Student: The target is the lipoyl-binding domain of glycine cleavage system H protein from Nitratidesulfovibrio vulgaris: EAVIGITQFAQEQLGDLTFVDLPAVGDTLATGQEMGSVESVKAASELYSPLAGTVSAVNDALSGAPELVNQSPYTDGWMVRVK

The starting design is a 69-residue minibinder: SLVGEALMQRLESLLASQQEVAAEKDKEVANARFERIDAQRDEVARQLLERGAATISDFSKYNVSVRLQ

Predicted structure:
Amino acid sequence: EAVIGITQFAQEQLGDLTFVDLPAVGDTLATGQEMGSVESVKAASELYSPLAGTVSAVNDALSGAPELVNQSPYTDGWMVRVK
Amino acid sequence: SLVGEALMQRLESLLASQQEVAAEKDKEVANARFERIDAQRDEVARQLLERGAATISDFSKYNVSVRLQ
């Protein structure tokens, strides 16, 4: 099972996130497919899946606490799990 | 510019490498390789921004992390 998020550099460049839009559990993704979006005080960007697969989990905490992506992009700020 | 085009092509190549690493059976080996790919893409993205060849919104496409659990 692969865990998808954004890198340290990406969160630094976006700045403080205010909104994260993620796919639904059960959605099927193709490689390179748009799967959601992020919005910060500086910018908005679309999220693209690096892998094909089925969404097995999403990080529901990001709706109430999008700053987790900035604080811990590789751990608590995880976004989507794909199998 | 030719330099900007080469840097974008390198981002695409690193994305392809990330997809290949996702098939690795050894999770510790895969995750170490993902970390190196992330660092390489982050450096290329930094260079693109310095040269004015990319914008912040390009990086959620190219600077997406993968880790195996």
């Amino acid at each position: 099972e692969a865990v998808i998020g954004i890198t340290q550099f990406a969160q630094e460049q976006l700045g403080d996130l205010t909104f994260v839009d993620l796919p639904a559990v059960g959605d099927t993704l193709a490689t390179g497919q748009e799967m959601g979006s992020v919005e910060s005080v500086k910018a908005a960007s679309e999220l693209y899946s690096p892998l094909a697969g089925t969404v097995s989990a999403v990080n529901d905490a990001l709706s109430g606490a999008p700053e987790l992506v900035n604080q811990s992009p590789y751990t608590d700020g995880w976004m989507v799990r794909v199998k | 510019s030719l330099v900007g085009e080469a840097l974008m092509q390198r981002l695409e190549s690193l994305l392809a490498s990330q997809q290949e690493v996702a098939a690795e059976k050894d999770k510790e080996v895969a995750n170490a390789r993902f970390e190196r790919i992330d660092a390489q893409r982050d450096e290329v993205a930094r260079q693109l921004l310095e040269r004015g060849a990319a914008t912040i919104s390009d990086f959620s496409k190219y600077n997406v992390s993968v880790r195996l659990q």

How does it sit?

Tutor: Binder residues N63 to Q69 run alongside a target strand, making backbone hydrogen bonds with target T7, G5, V3 and E1. The binder's second helix gathers D42, A45, R46 and L49 around target F9. Its first helix meets target T31, P50 and L51, and its third reaches target Q13 and L14. All structures and outcomes here are computed predictions, untested by experiment.

Student: Binder Q69 ends the strand, pairing with target E1 and resting on target V3. What does Q69->M do?

Tutor: It comes out behind the starting design in the prediction. Methionine keeps both contacts, so they don't explain the drop. The start remains the parent, the best design so far, on which each variant is built.

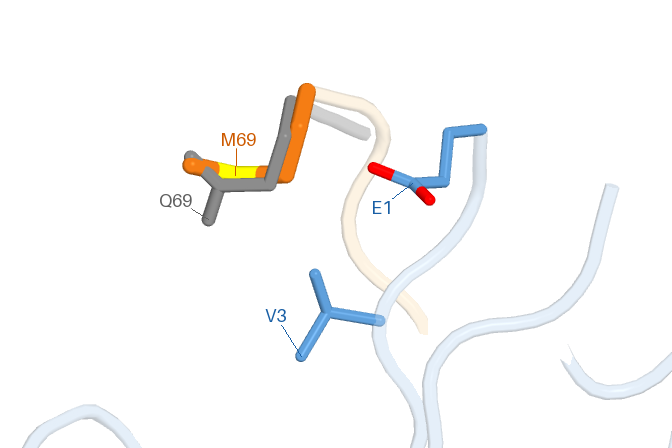
Q69->M beside target E1 and V3, with the old side chain gray, the new one orange and target residues blue. Here and below, any dashes link polar atoms that lie close in one sampled model; a bond that most other predictions lack is treated as absent in the text.

Student: What about F59->D, in the third helix, where phenylalanine has no steady target contact?

Tutor: The prediction puts it behind the parent. Aspartate finds no steady partner either, though binder D42 gains contacts and binder Q19 leaves target T31. Replacing an aromatic ring with a charge may disturb the binder's own packing.

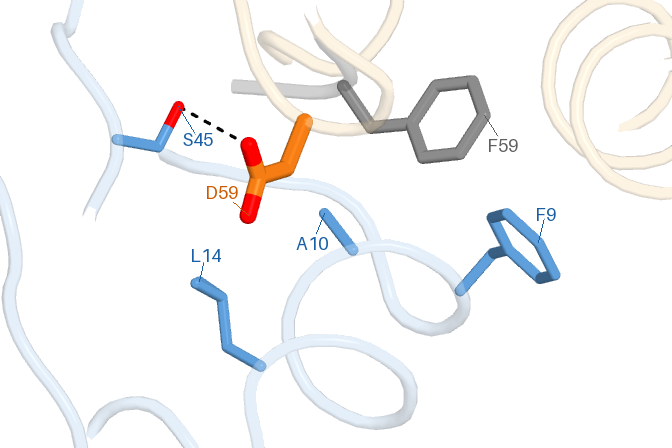
F59->D with target F9, A10, L14 and S45.

Student: In the binder strand, V64 lies against target P50. How does V64->I fare?

Tutor: It comes out about level. Isoleucine still meets target P50, and binder F59 now touches target Q13, but the extra carbon seems to add little.

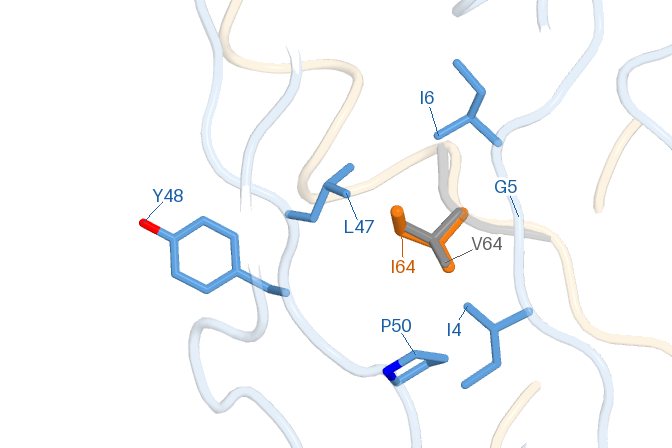
V64->I near target I4, Y48 and P50.

Student: And I56->P, at the third-helix residue touching target Q13 and L14?

Tutor: The predicted standing hardly changes. Proline has no steady target contact, which suggests that the isoleucine's packing is dispensable.

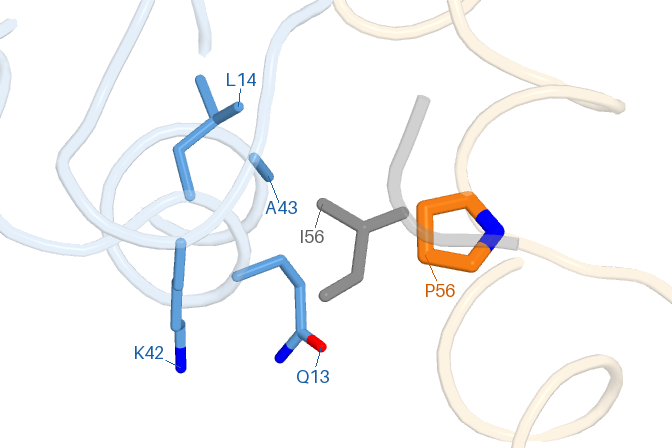
I56->P with target Q13 and L14.

Student: Binder V66 also leans on target P50 from the strand. What happens with V66->L?

Tutor: Variant and parent roughly tie. Leucine reaches target I4 and L51 as well as P50, while binder Q19 loses target T31. The gain and loss may cancel.

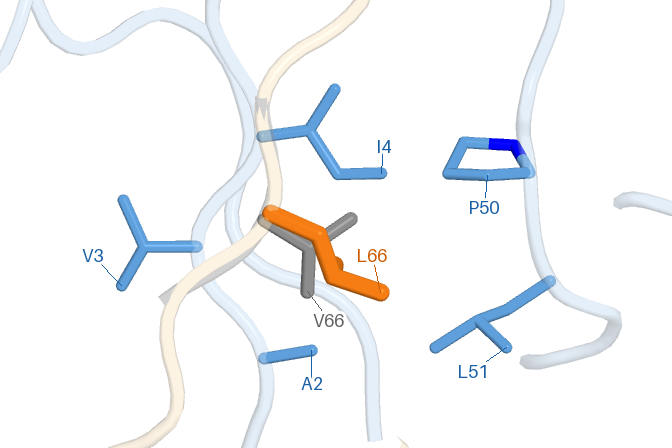
V66->L among target I4, P50 and L51.

Student: D38->S changes a second-helix residue that rests against target T7. Where does that land?

Tutor: Behind the parent in the prediction. Serine only grazes target T7, so aspartate's shape or charge may matter here.

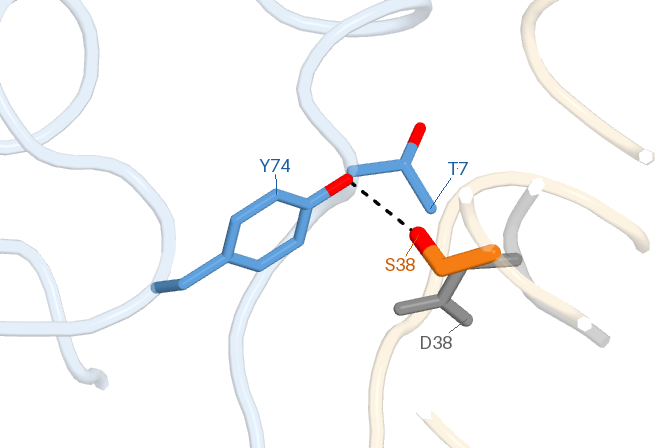
D38->S with target T7 and Y74.

Student: Binder R67 pairs with the backbone of target V3 and lies on target Y74. What does R67->H give?

Tutor: This variant falls behind. Histidine preserves the strand pairing but misses target Y74, though that loss need not be the cause.

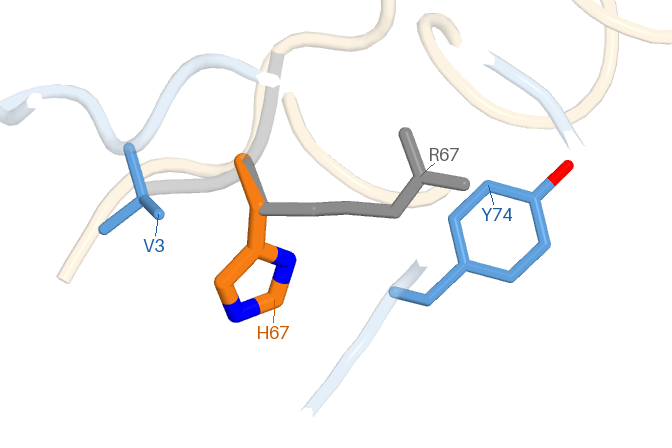
R67->H beside target V3 and Y74.

Student: How about D42->K, where the second helix presses on target F9?

Tutor: It comes out far behind in the prediction. The variant cannot be placed with confidence, so there are no reliable contacts to interpret. A long, positive side chain may be a poor match for this spot.

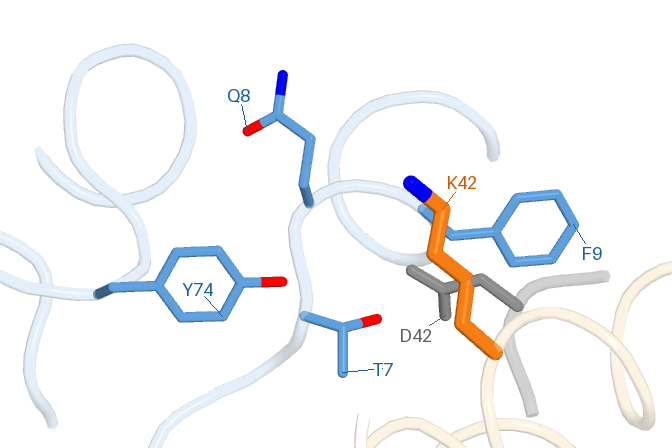
D42->K with target T7, Q8 and F9.

Student: Binder S60, in the third helix, only brushes target S45, E46 and Y48. What comes of S60->E?

Tutor: It comes out ahead in the prediction and becomes the parent. Glutamate lies against all three and hydrogen-bonds to the backbone of target E46. Its reach and polar tip probably secure this strand, outweighing the contacts that binder Q19 and I56 lose with target T31 and L14.

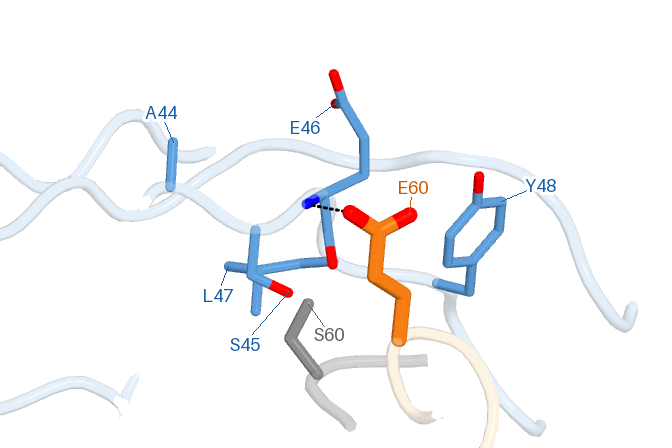
S60->E alongside target S45, E46 and Y48.

Student: On that parent, what does R67->L do to the strand residue that meets target V3 and Y74?

Tutor: It leaves things about even. Leucine keeps the backbone bond and loses target Y74, as histidine does, so that contact looks optional. A new hydrogen bond from binder N63 to target S45 may compensate. The parent keeps arginine.

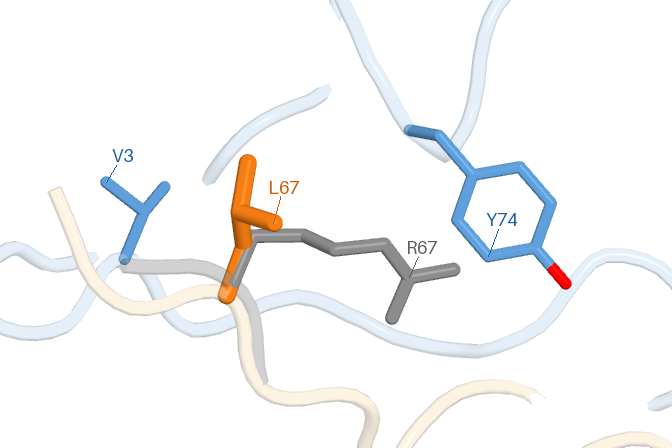
R67->L beside target V3 and Y74.

Student: Binder E60 touches target S45, E46 and Y48, with that backbone bond. What about E60->Y?

Tutor: Tyrosine comes out behind. It retains target S45 but otherwise turns to target A10 and L14, bonding to the backbone of A10. That apparently cannot replace glutamate's hold on the strand.

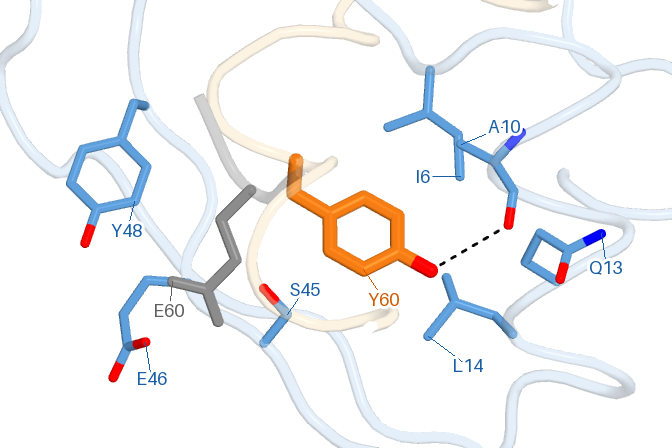
E60->Y with target A10, L14, S45 and E46.

Student: In this parent, binder D42 hydrogen-bonds to target T7 besides touching target F9. How does D42->P do?

Tutor: The prediction places it far behind. Proline keeps target F9 but loses the hydrogen bond, while binder D38 leaves target T7 and binder E60 loses its bond to target E46. Proline has no backbone NH and may distort the helix.

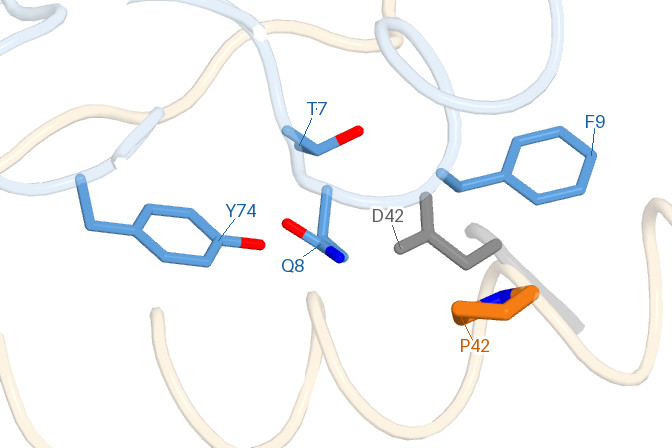
D42->P near target T7 and F9.

Student: Binder D58, in the third helix, makes no consistent contact with the target. And D58->E?

Tutor: That mutation lands far behind, and the modelled placement is unreliable. Contacts offer no explanation, though aspartate might support the binder's local fold.

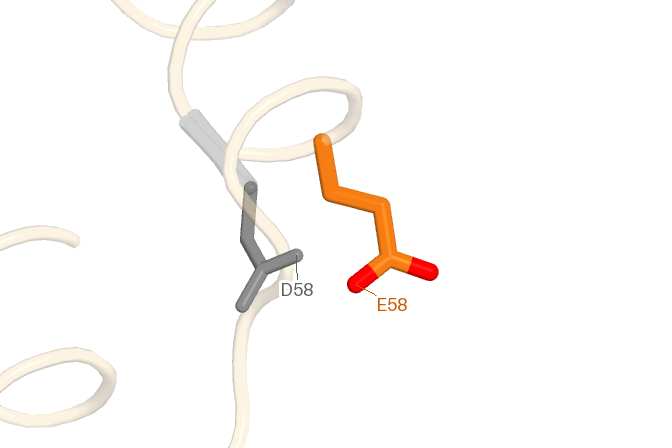
D58->E, with no target residue close enough to draw.

Student: K61->I changes a loop residue resting on target Y48. What is the result?

Tutor: It trails the parent by a wide margin in the prediction. Isoleucine still touches target Y48, and only binder Q19's packing against target P50 is lost. Perhaps the loop prefers lysine's charge or unbranched shape.

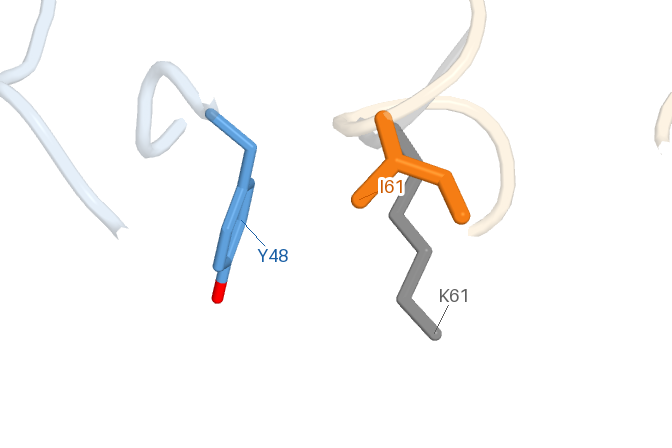
K61->I beside target Y48.

Student: What about K25->E, in a binder loop with no steady hold on the target?

Tutor: It finishes about level. Glutamate makes no steady contact either, and the charge reversal is probably too remote to matter.

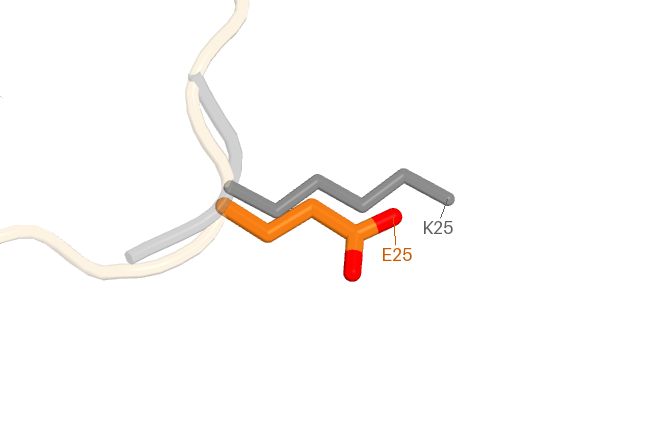
K25->E, with no target residue near enough to show.

Student: How does E60->A fare, given glutamate's contacts with target S45, E46 and Y48?

Tutor: The parent stays ahead in the prediction. Alanine only skims that stretch and cannot make the side-chain hydrogen bond. Together with serine and tyrosine, this suggests the position needs both reach and a well-placed polar tip.

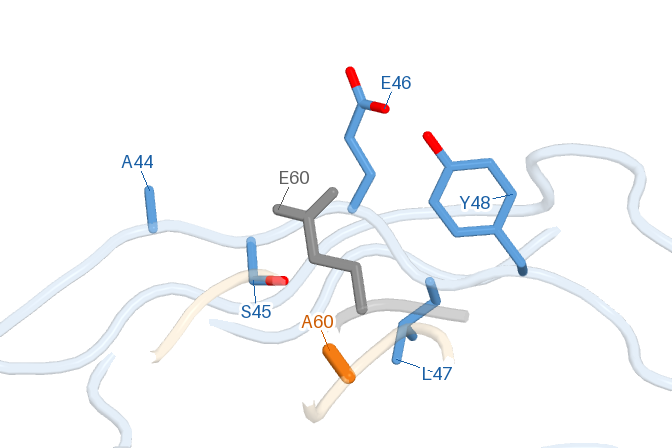
E60->A alongside target S45, E46, L47 and Y48.

Student: And D38->H, at the second helix's contact with target T7?

Tutor: It comes out behind. Histidine still meets target T7, while binder Q19 and R67 lose packing with target P50 and Y74. Both histidine and serine remove a negative charge, which may count for more than contact alone.

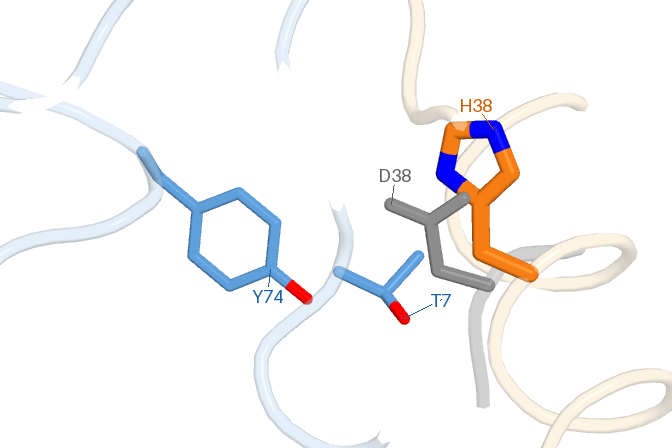
D38->H with target T7 and Y74.

Student: What does V64->S do, where the strand's valine sits against target P50?

Tutor: The prediction puts it ahead, so it joins S60->E in the parent. Serine keeps target P50 and hydrogen-bonds to the backbone of target Y48, while binder S65 and V66 gain target I6 and L51. The hydroxyl likely satisfies a backbone group that neither valine nor isoleucine can.

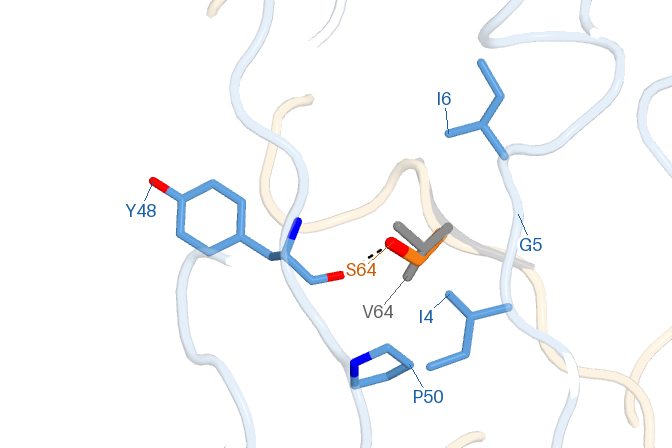
V64->S near target I6, Y48 and P50.

Student: Binder K61 still rests on target Y48. What happens with K61->M?

Tutor: This variant comes out behind in the prediction. Methionine keeps that contact, and binder D42 gains a bond to the backbone of target F9. Since methionine is unbranched, lost charge is a plausible cost shared with isoleucine.

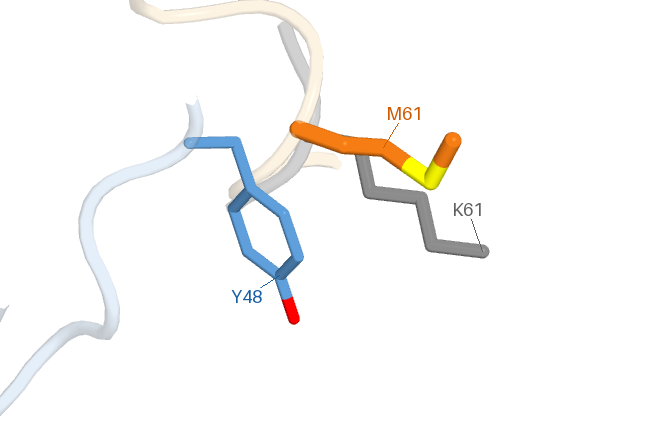
K61->M beside target Y48.

Student: Which design is best overall?

Tutor: S60->E/V64->S, which comes out far ahead of the start and has a confidently predicted interface: SLVGEALMQRLESLLASQQEVAAEKDKEVANARFERIDAQRDEVARQLLERGAATISDFEKYNSSVRLQ

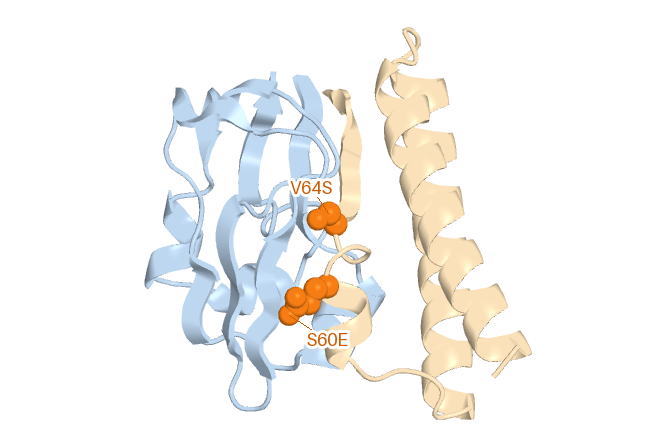
The final complex, with the target pale blue, the binder pale orange and the side chains from S60->E/V64->S as orange spheres.

Student: So what does this target want from a binder?

Tutor: The predictions favor backbone pairing from binder positions 63 to 69 along target E1 to T7, plus a helix that surrounds target F9. The gains come from polar side chains that reach the target's backbone: glutamate at binder 60 for target E46, and a small serine at binder 64 for target Y48.

They also favor keeping binder D38 and D42 acidic near target T7, binder K61 positive against target Y48, and glutamine at binder 69. Binder 67 accepts arginine or leucine, but histidine does less well. Binder D58 and F59 are best retained, possibly for the fold. Extra hydrophobic bulk at binder 64 or 66 brings no predicted benefit, and the changes most worth avoiding are lysine or proline at binder 42, glutamate at 58 and isoleucine at 61.